Side-chain requirements for a minibinder against an RNA 2',3'-cyclic phosphodiesterase

The site on RNA 2',3'-cyclic phosphodiesterase from Aminobacterium poses a mixed chemical problem. Aromatic and aliphatic side chains lie among charged residues and loop backbone, so a binder must cover nonpolar surface while providing partners for the polar groups it takes out of water. The binder examined here has 89 residues, with an N-terminal loop and two helices facing the target. All structures are computed models, so every effect on binding is a prediction rather than a measurement.

Target sequence: MSLFIRTFVCVELPEQHRRTLAVTLKSLKKNFSEIKWVSPQTLHLTLKFCGEQSEDTIGCFSSYIKEELQLRRLDPFLITLGSAGAFPSLKRPRTLWIGVTEGGDPLLSLVELVEKAGLRAGVEKEKRIFHPHLTLARIRPGTFVSPQLEEELGRQNFNSLSWKVSSIVLMKSELRPEGAQHTPLETYSL

Starting design: DDGDGNFVEFPNLEAARRAYEAYRADYRQLHADIRRRMREVRRLIRQGGDREALEAEYRDLEQRAGNALFVLKVLRYNFRIAVRYFAAQ

Folding the sequences together gives this model.
């Protein structure tokens, strides 16, 4: 009988960029502690959220990702980050994010590839719309958010943070008392 | 949860279009408000206000105005990606 593992596929940030964002996140958390800021260690660009899957399904999925990457022969590509924003709106935010200004098209190609591999393995099809962004924070309904958050987000610009994407990662996610912990299950070179 | 961050629930392309138009309207209004304050700051400088403080505010407003324009660019790009994604379904 297989164990169930919470998993997703993503693009990771270079360590130097993670450290840069960690400084910004520390400052924002100090001033807006009512918001659930992500840990810098968990910053990533999600290609597919898979939820809880059996070990057998994950094994098939991993094999199909390798196969699809070999068939497609996608080249490494550049991602450049952009400005911070909020969904669904600036005035009543639920998710705070950093967008991308370069690399969204090849990211979508990776999303489509990983989705195909997932369908072959029996992983549920993603029905939500892909938005290439980094999640900075989530805000629970009913949380009072200081009006100054909008101004502070407007001061954040990350367009100097650019890197070459040359791999994707199948991640295990475990919820711990101190927050989510991520463990790489497999890394795939482009 | 960290694995879910890049996806937003829209039931169809029209719902996505409406949301992106609303996001764009928000940021256009923010940019216009910032530009209005920038004009006021320049007027206060001409009228003999605290020049050092007002010039610092102007530089902050310039940065925020530029970042608002970057968000508008990101939203336009993201909507193009969403259209491509729906066409592939």
């Amino acid at each position: 009988m297989s164990l169930f593992i919470r998993t997703f596929v993503c693009v990771e940030l270079p360590e130097q960029h993670r450290r840069t964002l960690a400084v910004t996140l520390k400052s924002l958390k100090k001033n807006f502690s009512e918001i659930k800021w992500v840990s810098p260690q968990t910053l990533h660009l999600t290609l597919k959220f898979c939820g809880e899957q059996s070990e057998d399904t994950i094994g098939c999925f991993s094999s199909y990702i390798k196969e699809e990457l070999q068939l497609r022969r996608l080249d490494p590509f550049l991602i450049t980050l952009g400005s911070a924003g909020a969904f669904p709106s600036l005035k009543r935010p639920r998710t705070l994010w950093i967008g991308v200004t370069e690399g969204g098209d090849p990211l979508l190609s990776l999303v489509e590839l990983v989705e195909k591999a997932g369908l072959r393995a029996g992983v549920e099809k993603e029905k939500r719309i892909f938005h290439p962004h980094l999640t900075l924070a989530r805000i629970r309904p009913g949380t009072f958010v200081s009006p100054q958050l909008e101004e502070e987000l407007g001061r954040q610009n990350f367009n100097s943070l650019s890197w070459k994407v040359s791999s994707i990662v199948l991640m295990k996610s475990e919820l711990r008392p101190e927050g989510a912990q991520h463990t790489p299950l497999e890394t795939y070179s482009l | 949860d960290d694995g879910d961050g890049n996806f937003v629930e829209f039931p169809n392309l029209e719902a996505a279009r409406r949301a992106y138009e609303a996001y764009r309207a928000d940021y256009r209004q923010l940019h216009a408000d910032i530009r209005r304050r920038m004009r006021e700051v320049r007027r206060l400088i001409r009228q003999g206000g605290d020049r050092e403080a007002l010039e610092a505010e102007y530089r902050d407003l310039e940065q925020r105005a530029g970042n608002a324009l970057f968000v508008l660019k990101v939203l336009r790009y993201n909507f193009r990606i969403a259209v491509r994604y729906f066409a592939a379904q």

1. The first candidate carries D1M/D2W at the tip of the binder's loop. Asp1 makes a backbone hydrogen bond to target Arg138, while Asp2 only grazes target His44, Ala180 and His182. Predicted binding is much stronger, and both replacements are kept. Neither new residue holds a steady contact, although binder Phe7 gains packing against target Phe49, and binder Tyr77 against target Pro132. The local contacts do not explain so large a gain.

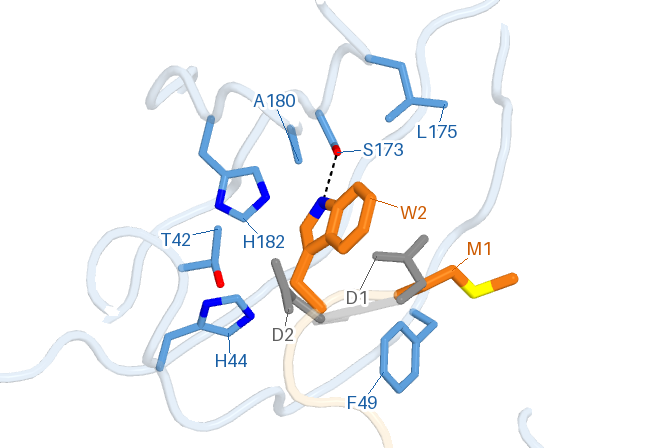
D1M/D2W near target His44, Ala180 and His182, with old side chains gray, new ones orange and target residues blue. Only one of the repeated predictions is pictured each time, with dashes for its possible hydrogen bonds; the discussion ignores those that don't recur across predictions.

2. F7N/N78G alters the loop and second helix. Phe7 lies against target Thr46, Leu47, Phe49, Glu126, Arg128 and Phe130, and Asn78 against target His131. Predicted affinity falls sharply relative to the best design so far. Asn7 packs only on target Arg128 and hydrogen-bonds to the His131 backbone, while Gly78 hardly reaches the target. A small amide probably cannot replace the ring's broad nonpolar contact, and glycine may also loosen the helix.

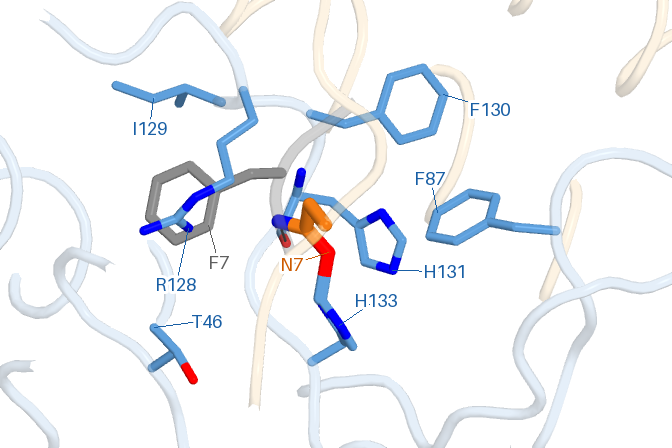
F7N beside target Thr46, Arg128, Phe130 and His131.

3. N6Y/F7Q replaces the same phenylalanine together with Asn6, which rests on target Phe130 and hydrogen-bonds to the backbone of His131 and His133. This candidate is predicted to bind much worse. It cannot be placed reliably on the target, so its contacts are unknown; plausibly the two original residues help position the loop.

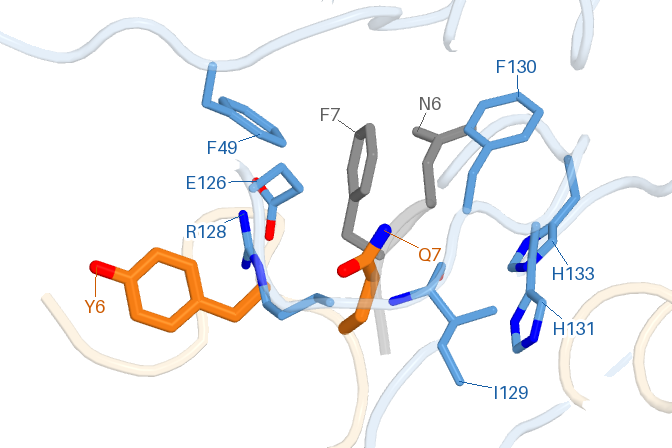
N6Y/F7Q overlaid on the earlier design's pose, near target Phe49, Phe130 and His133.

4. In W2L/F70V, the outgoing Trp2 has no stable partner, and Phe70 on the second helix touches target Ser83 and Thr101. The predicted effect is positive, making this the best design so far. Leu2 also lacks a steady contact, Val70 meets target Gly82 and Ser83, and binder Leu75 now reaches target Phe87 and Trp97. The helix may settle more favorably, but either replacement could be responsible.

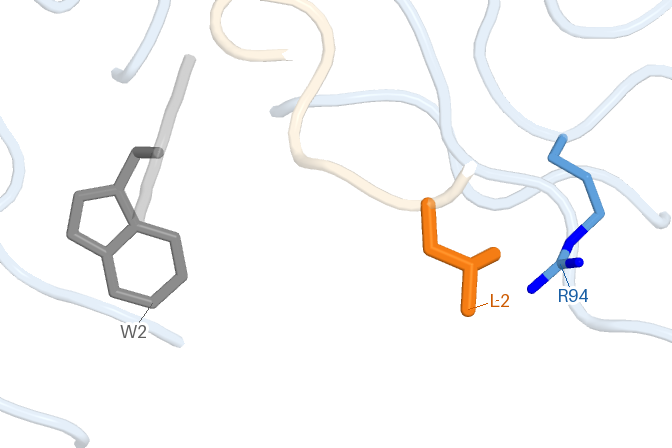
W2L near target Arg94, with the old binder overlaid on the new pose.

5. N6R/V71W enlarges Asn6, which contacts target Thr46, Phe130, His131 and His133, and the second helix's Val71, which touches target Ser83. Predicted binding is far weaker. Arg6 hydrogen-bonds to target Thr135 but sits close to Arg138. Trp71 spreads from target Ser83 to Phe87 and Trp97, while binder Leu75 loses its contact with Trp97. Repulsion between the arginines, crowding by the indole, or both may outweigh the added contacts.

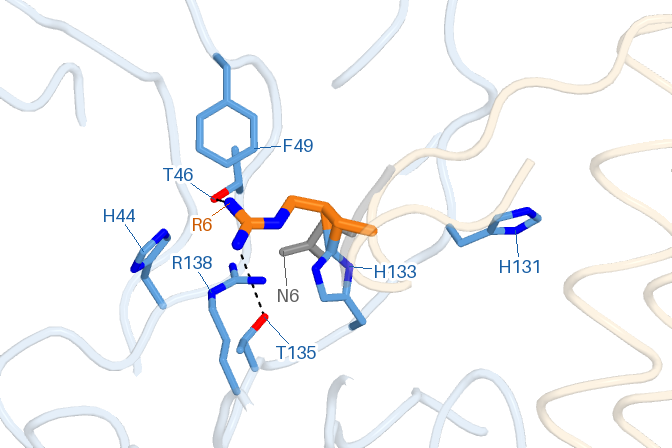
N6R among target Phe49, His133, Thr135 and Arg138.

6. F7H/L30Q changes Phe7, in its niche by target Leu47 and Phe49, and the first helix's Leu30, which lies against target Leu90 and Glu150. Predicted affinity falls. His7 retains target Glu126, Arg128 and Phe130 but loses Thr46, Leu47 and Phe49; Gln30 keeps target Leu90 and hydrogen-bonds to Glu150. The smaller, more polar ring appears to fill the niche incompletely, though its effect is not isolated.

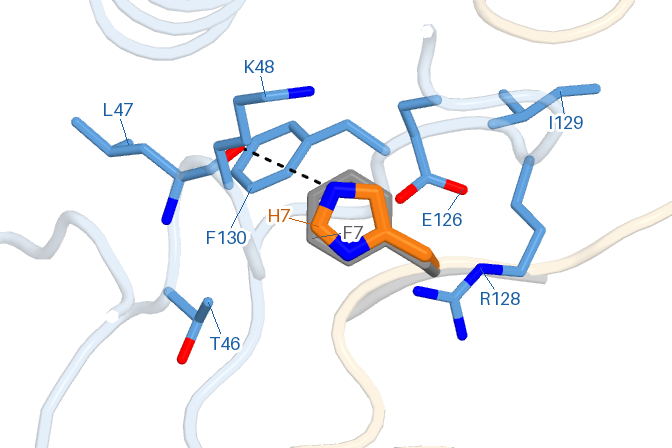
F7H with target Thr46, Leu47, Glu126, Arg128 and Phe130.

7. Y77Q/Y85R exchanges two tyrosines on the second helix. Tyr77 contacts target Gly104, Asp105 and Pro132, while Tyr85 touches target Ile129 and hydrogen-bonds to the Lys127 backbone. Predicted binding is essentially unchanged, and the pair is not adopted. Gln77 bonds to the backbone of target Thr101; Arg85 bonds to that of target Glu126 and Arg128 and lies along Leu108 and Ile129. The new interactions may roughly compensate for the old.

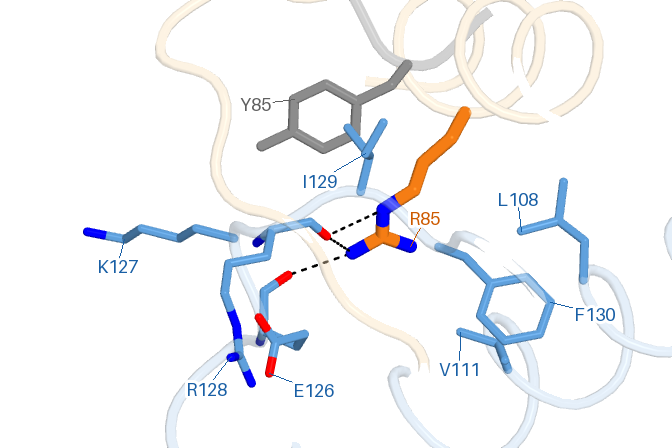
Y85R beside target Leu108, Glu126, Arg128 and Ile129.

8. G5H/F7I gives a side chain to Gly5, whose backbone hydrogen-bonds to target His133, and puts a branched chain where Phe7 meets target Phe49 and Phe130. The predicted effect is strongly negative. His5 reaches target Thr95 and Arg138, but Ile7 merely brushes target Arg128. Hydrophobicity alone may be insufficient at position 7, and losing glycine could also restrict the loop's shape.

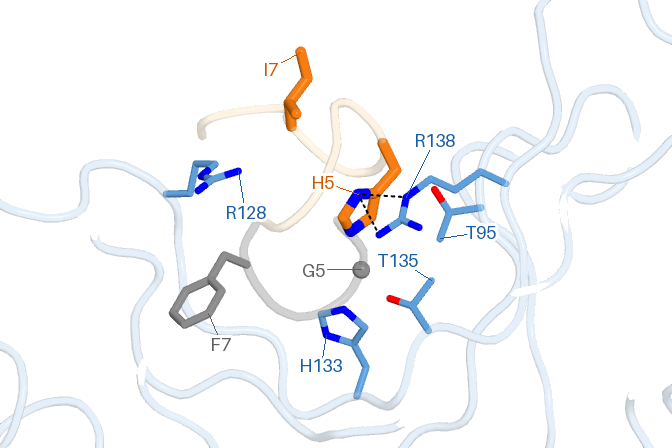
G5H/F7I near target Thr95, Arg128 and Arg138, with the old binder overlaid on the new pose.

9. Y27Q/F86L involves both helices. Tyr27 hydrogen-bonds to the backbone of target Ala86 and leans on Leu90, while Phe86 touches target Ile129. The candidate is predicted to bind far worse. Leu86 preserves its contact, but Gln27 loses the hydrogen bond and scarcely reaches target Leu90, and binder Tyr23 leaves target Phe87 and Pro88. Glutamine may be too short to brace the first helix here.

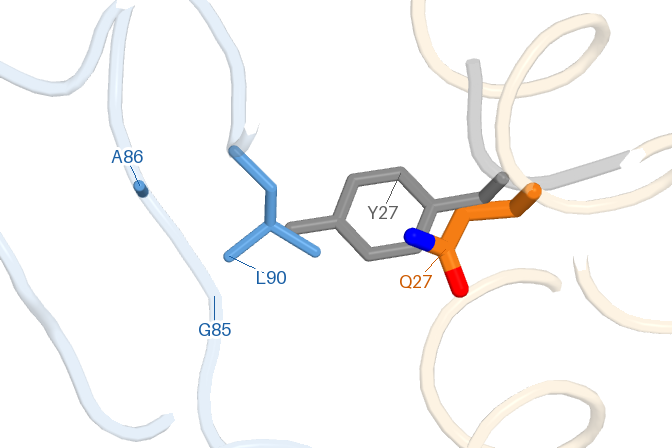
Y27Q facing target Gly85, Ala86 and Leu90.

10. F7Q/I81M places flexible side chains at Phe7, in its largely nonpolar niche, and at Ile81, which packs from the second helix onto target Pro132. Predicted binding is weaker. Gln7 keeps only target Arg128 as a packing partner and bonds to the Ile129 backbone, while Met81 makes glancing contacts. Binder Asn6 also loses hydrogen bonds, suggesting that the disturbance spreads along the loop.

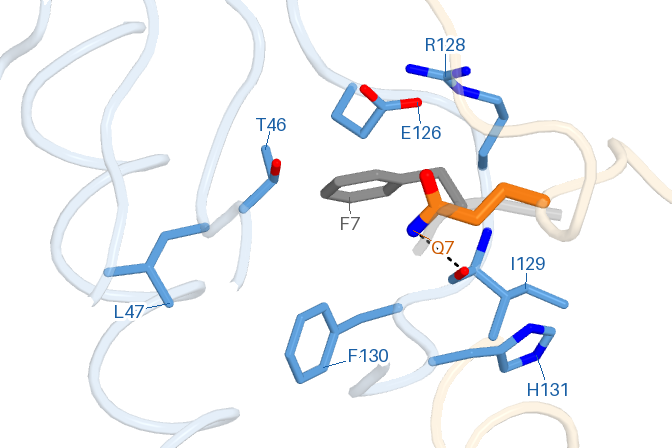
F7Q among target Leu47, Arg128, Ile129 and Phe130.

11. R64V/I81T modifies the second helix at Ile81, against target Pro132, and at Arg64, which lies on target Glu151, Gly154 and the like-charged Arg155. Predicted affinity falls steeply. The binder shifts, bringing Val64 to target Phe87 and Thr81 into a hydrogen bond with target Glu52. Any relief of repulsion is apparently outweighed by the loss of the original fit.

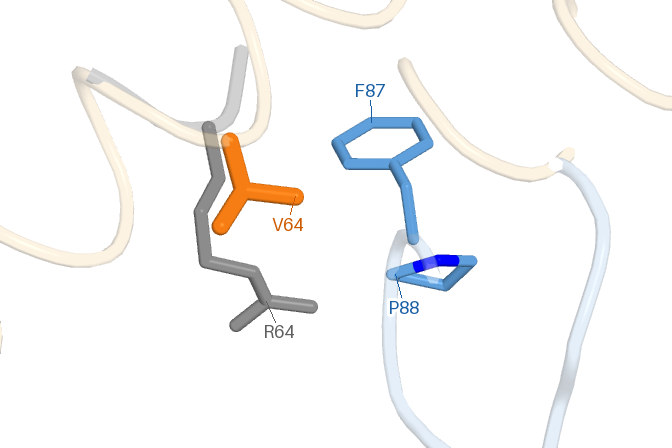
R64V near target Phe87 and Pro88, with the old binder overlaid on the new pose.

12. N6A/A82Q shortens Asn6, hydrogen-bonded to the backbone of target His131 and His133, and lengthens the second helix's Ala82, which just reaches target Ile129. Here the predicted effect is negative. Ala6 keeps the backbone pairing with target His131 but cannot make side-chain hydrogen bonds. Gln82 engages target Ile129 and His131, while binder Tyr20 loses that histidine. The missing amide and competition for the histidine are both plausible causes.

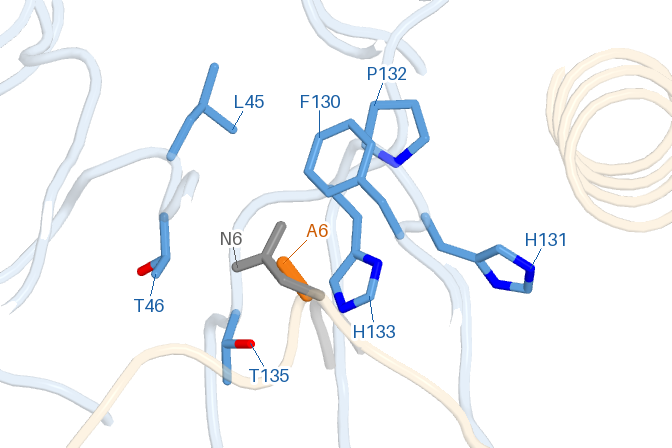
N6A beside target Thr46, Phe130, His131 and His133.

13. Y23A/V70H replaces the first helix's Tyr23, resting on target Phe87 and Pro88, and Val70, resting on target Gly82 and Ser83. Predicted affinity rises, and both replacements are carried forward. His70 keeps valine's partners, adds target Thr101, and hydrogen-bonds to the side chain and backbone of Ser83. Ala23 still touches target Phe87, now joined by binder Phe10. Histidine seems suited to this polar strand surface, although the room left by alanine may also help.

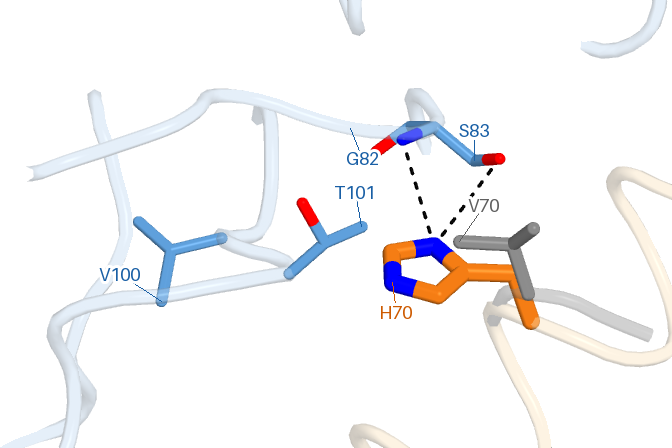
V70H with target Gly82, Ser83 and Thr101.

14. V8A/N67Y is made on this new background. The loop's Val8 pairs with the backbone of target Ile129 and touches His131; the second helix's Asn67 hydrogen-bonds to target Ser83, Gly154, Gln156 and Asn157. Predicted binding is much weaker. Ala8 loses both partners, and Tyr67 trades the polar network for packing on target Leu153 and a bond to the Ala84 backbone. Binder Phe10 now pairs with target Ile129, suggesting that the loop slips out of register.

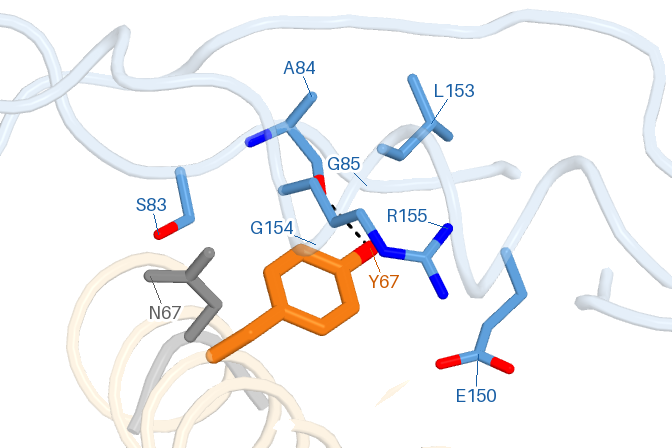
N67Y among target Ser83, Ala84, Leu153 and Gly154.

15. E9W/I81E changes the loop's Glu9, which lies against target Arg128, and Ile81, now in contact with target Leu108, Ile129 and Pro132. The candidate is predicted to bind much worse than the best design so far. No dependable bound arrangement emerges. Burying a carboxylate in that nonpolar patch would probably be costly, but the bulky tryptophan may contribute too.

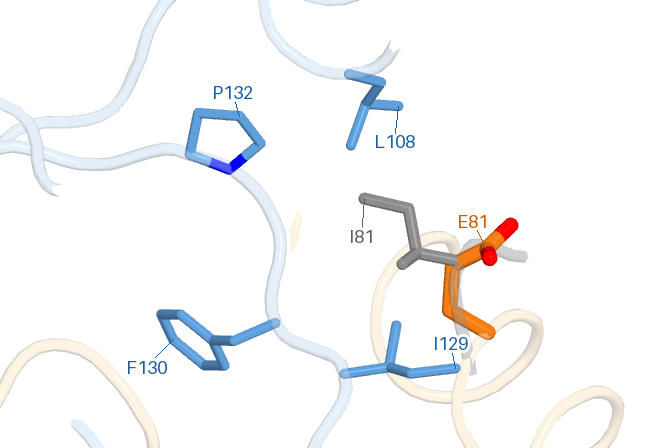
I81E near target Leu108, Ile129 and Pro132.

The best design overall is candidate 13, which differs from the start by D1M/D2L/Y23A/F70H and is predicted to bind far better.

Final design: MLGDGNFVEFPNLEAARRAYEAARADYRQLHADIRRRMREVRRLIRQGGDREALEAEYRDLEQRAGNALHVLKVLRYNFRIAVRYFAAQ

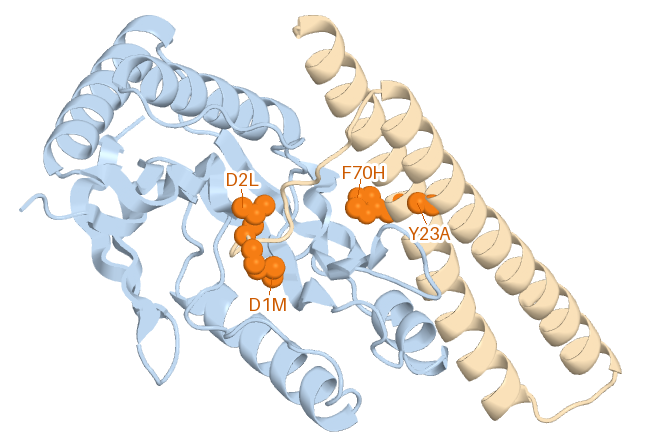
The final complex, with the target pale blue, the binder pale orange and side chains that differ from the start as orange spheres.

The predictions favor a binder loop that combines aromatic packing with hydrogen bonds to the target's backbone: phenylalanine at position 7 against target Leu47, Phe49 and Phe130, flanked by binder Asn6 and Val8. On the helices, they favor a long hydrogen-bonding aromatic at 27, a compact amide at 67 and a branched nonpolar side chain at 81. Histidine at 70 together with alanine at 23 is also preferred, as are nonpolar residues over aspartates at 1 and 2, while 77 and 85 jointly tolerate other hydrogen-bonding side chains.

Because the replacements come in pairs, each single-position preference is an inference. With that limit, the predictions argue against polar or aliphatic substitutes for binder Phe7, bulk or positive charge at 6, truncation at 6, 8, 27 or 64, and polar groups at 81. They also caution against larger side chains that gain contacts at the expense of an existing hydrogen-bond network.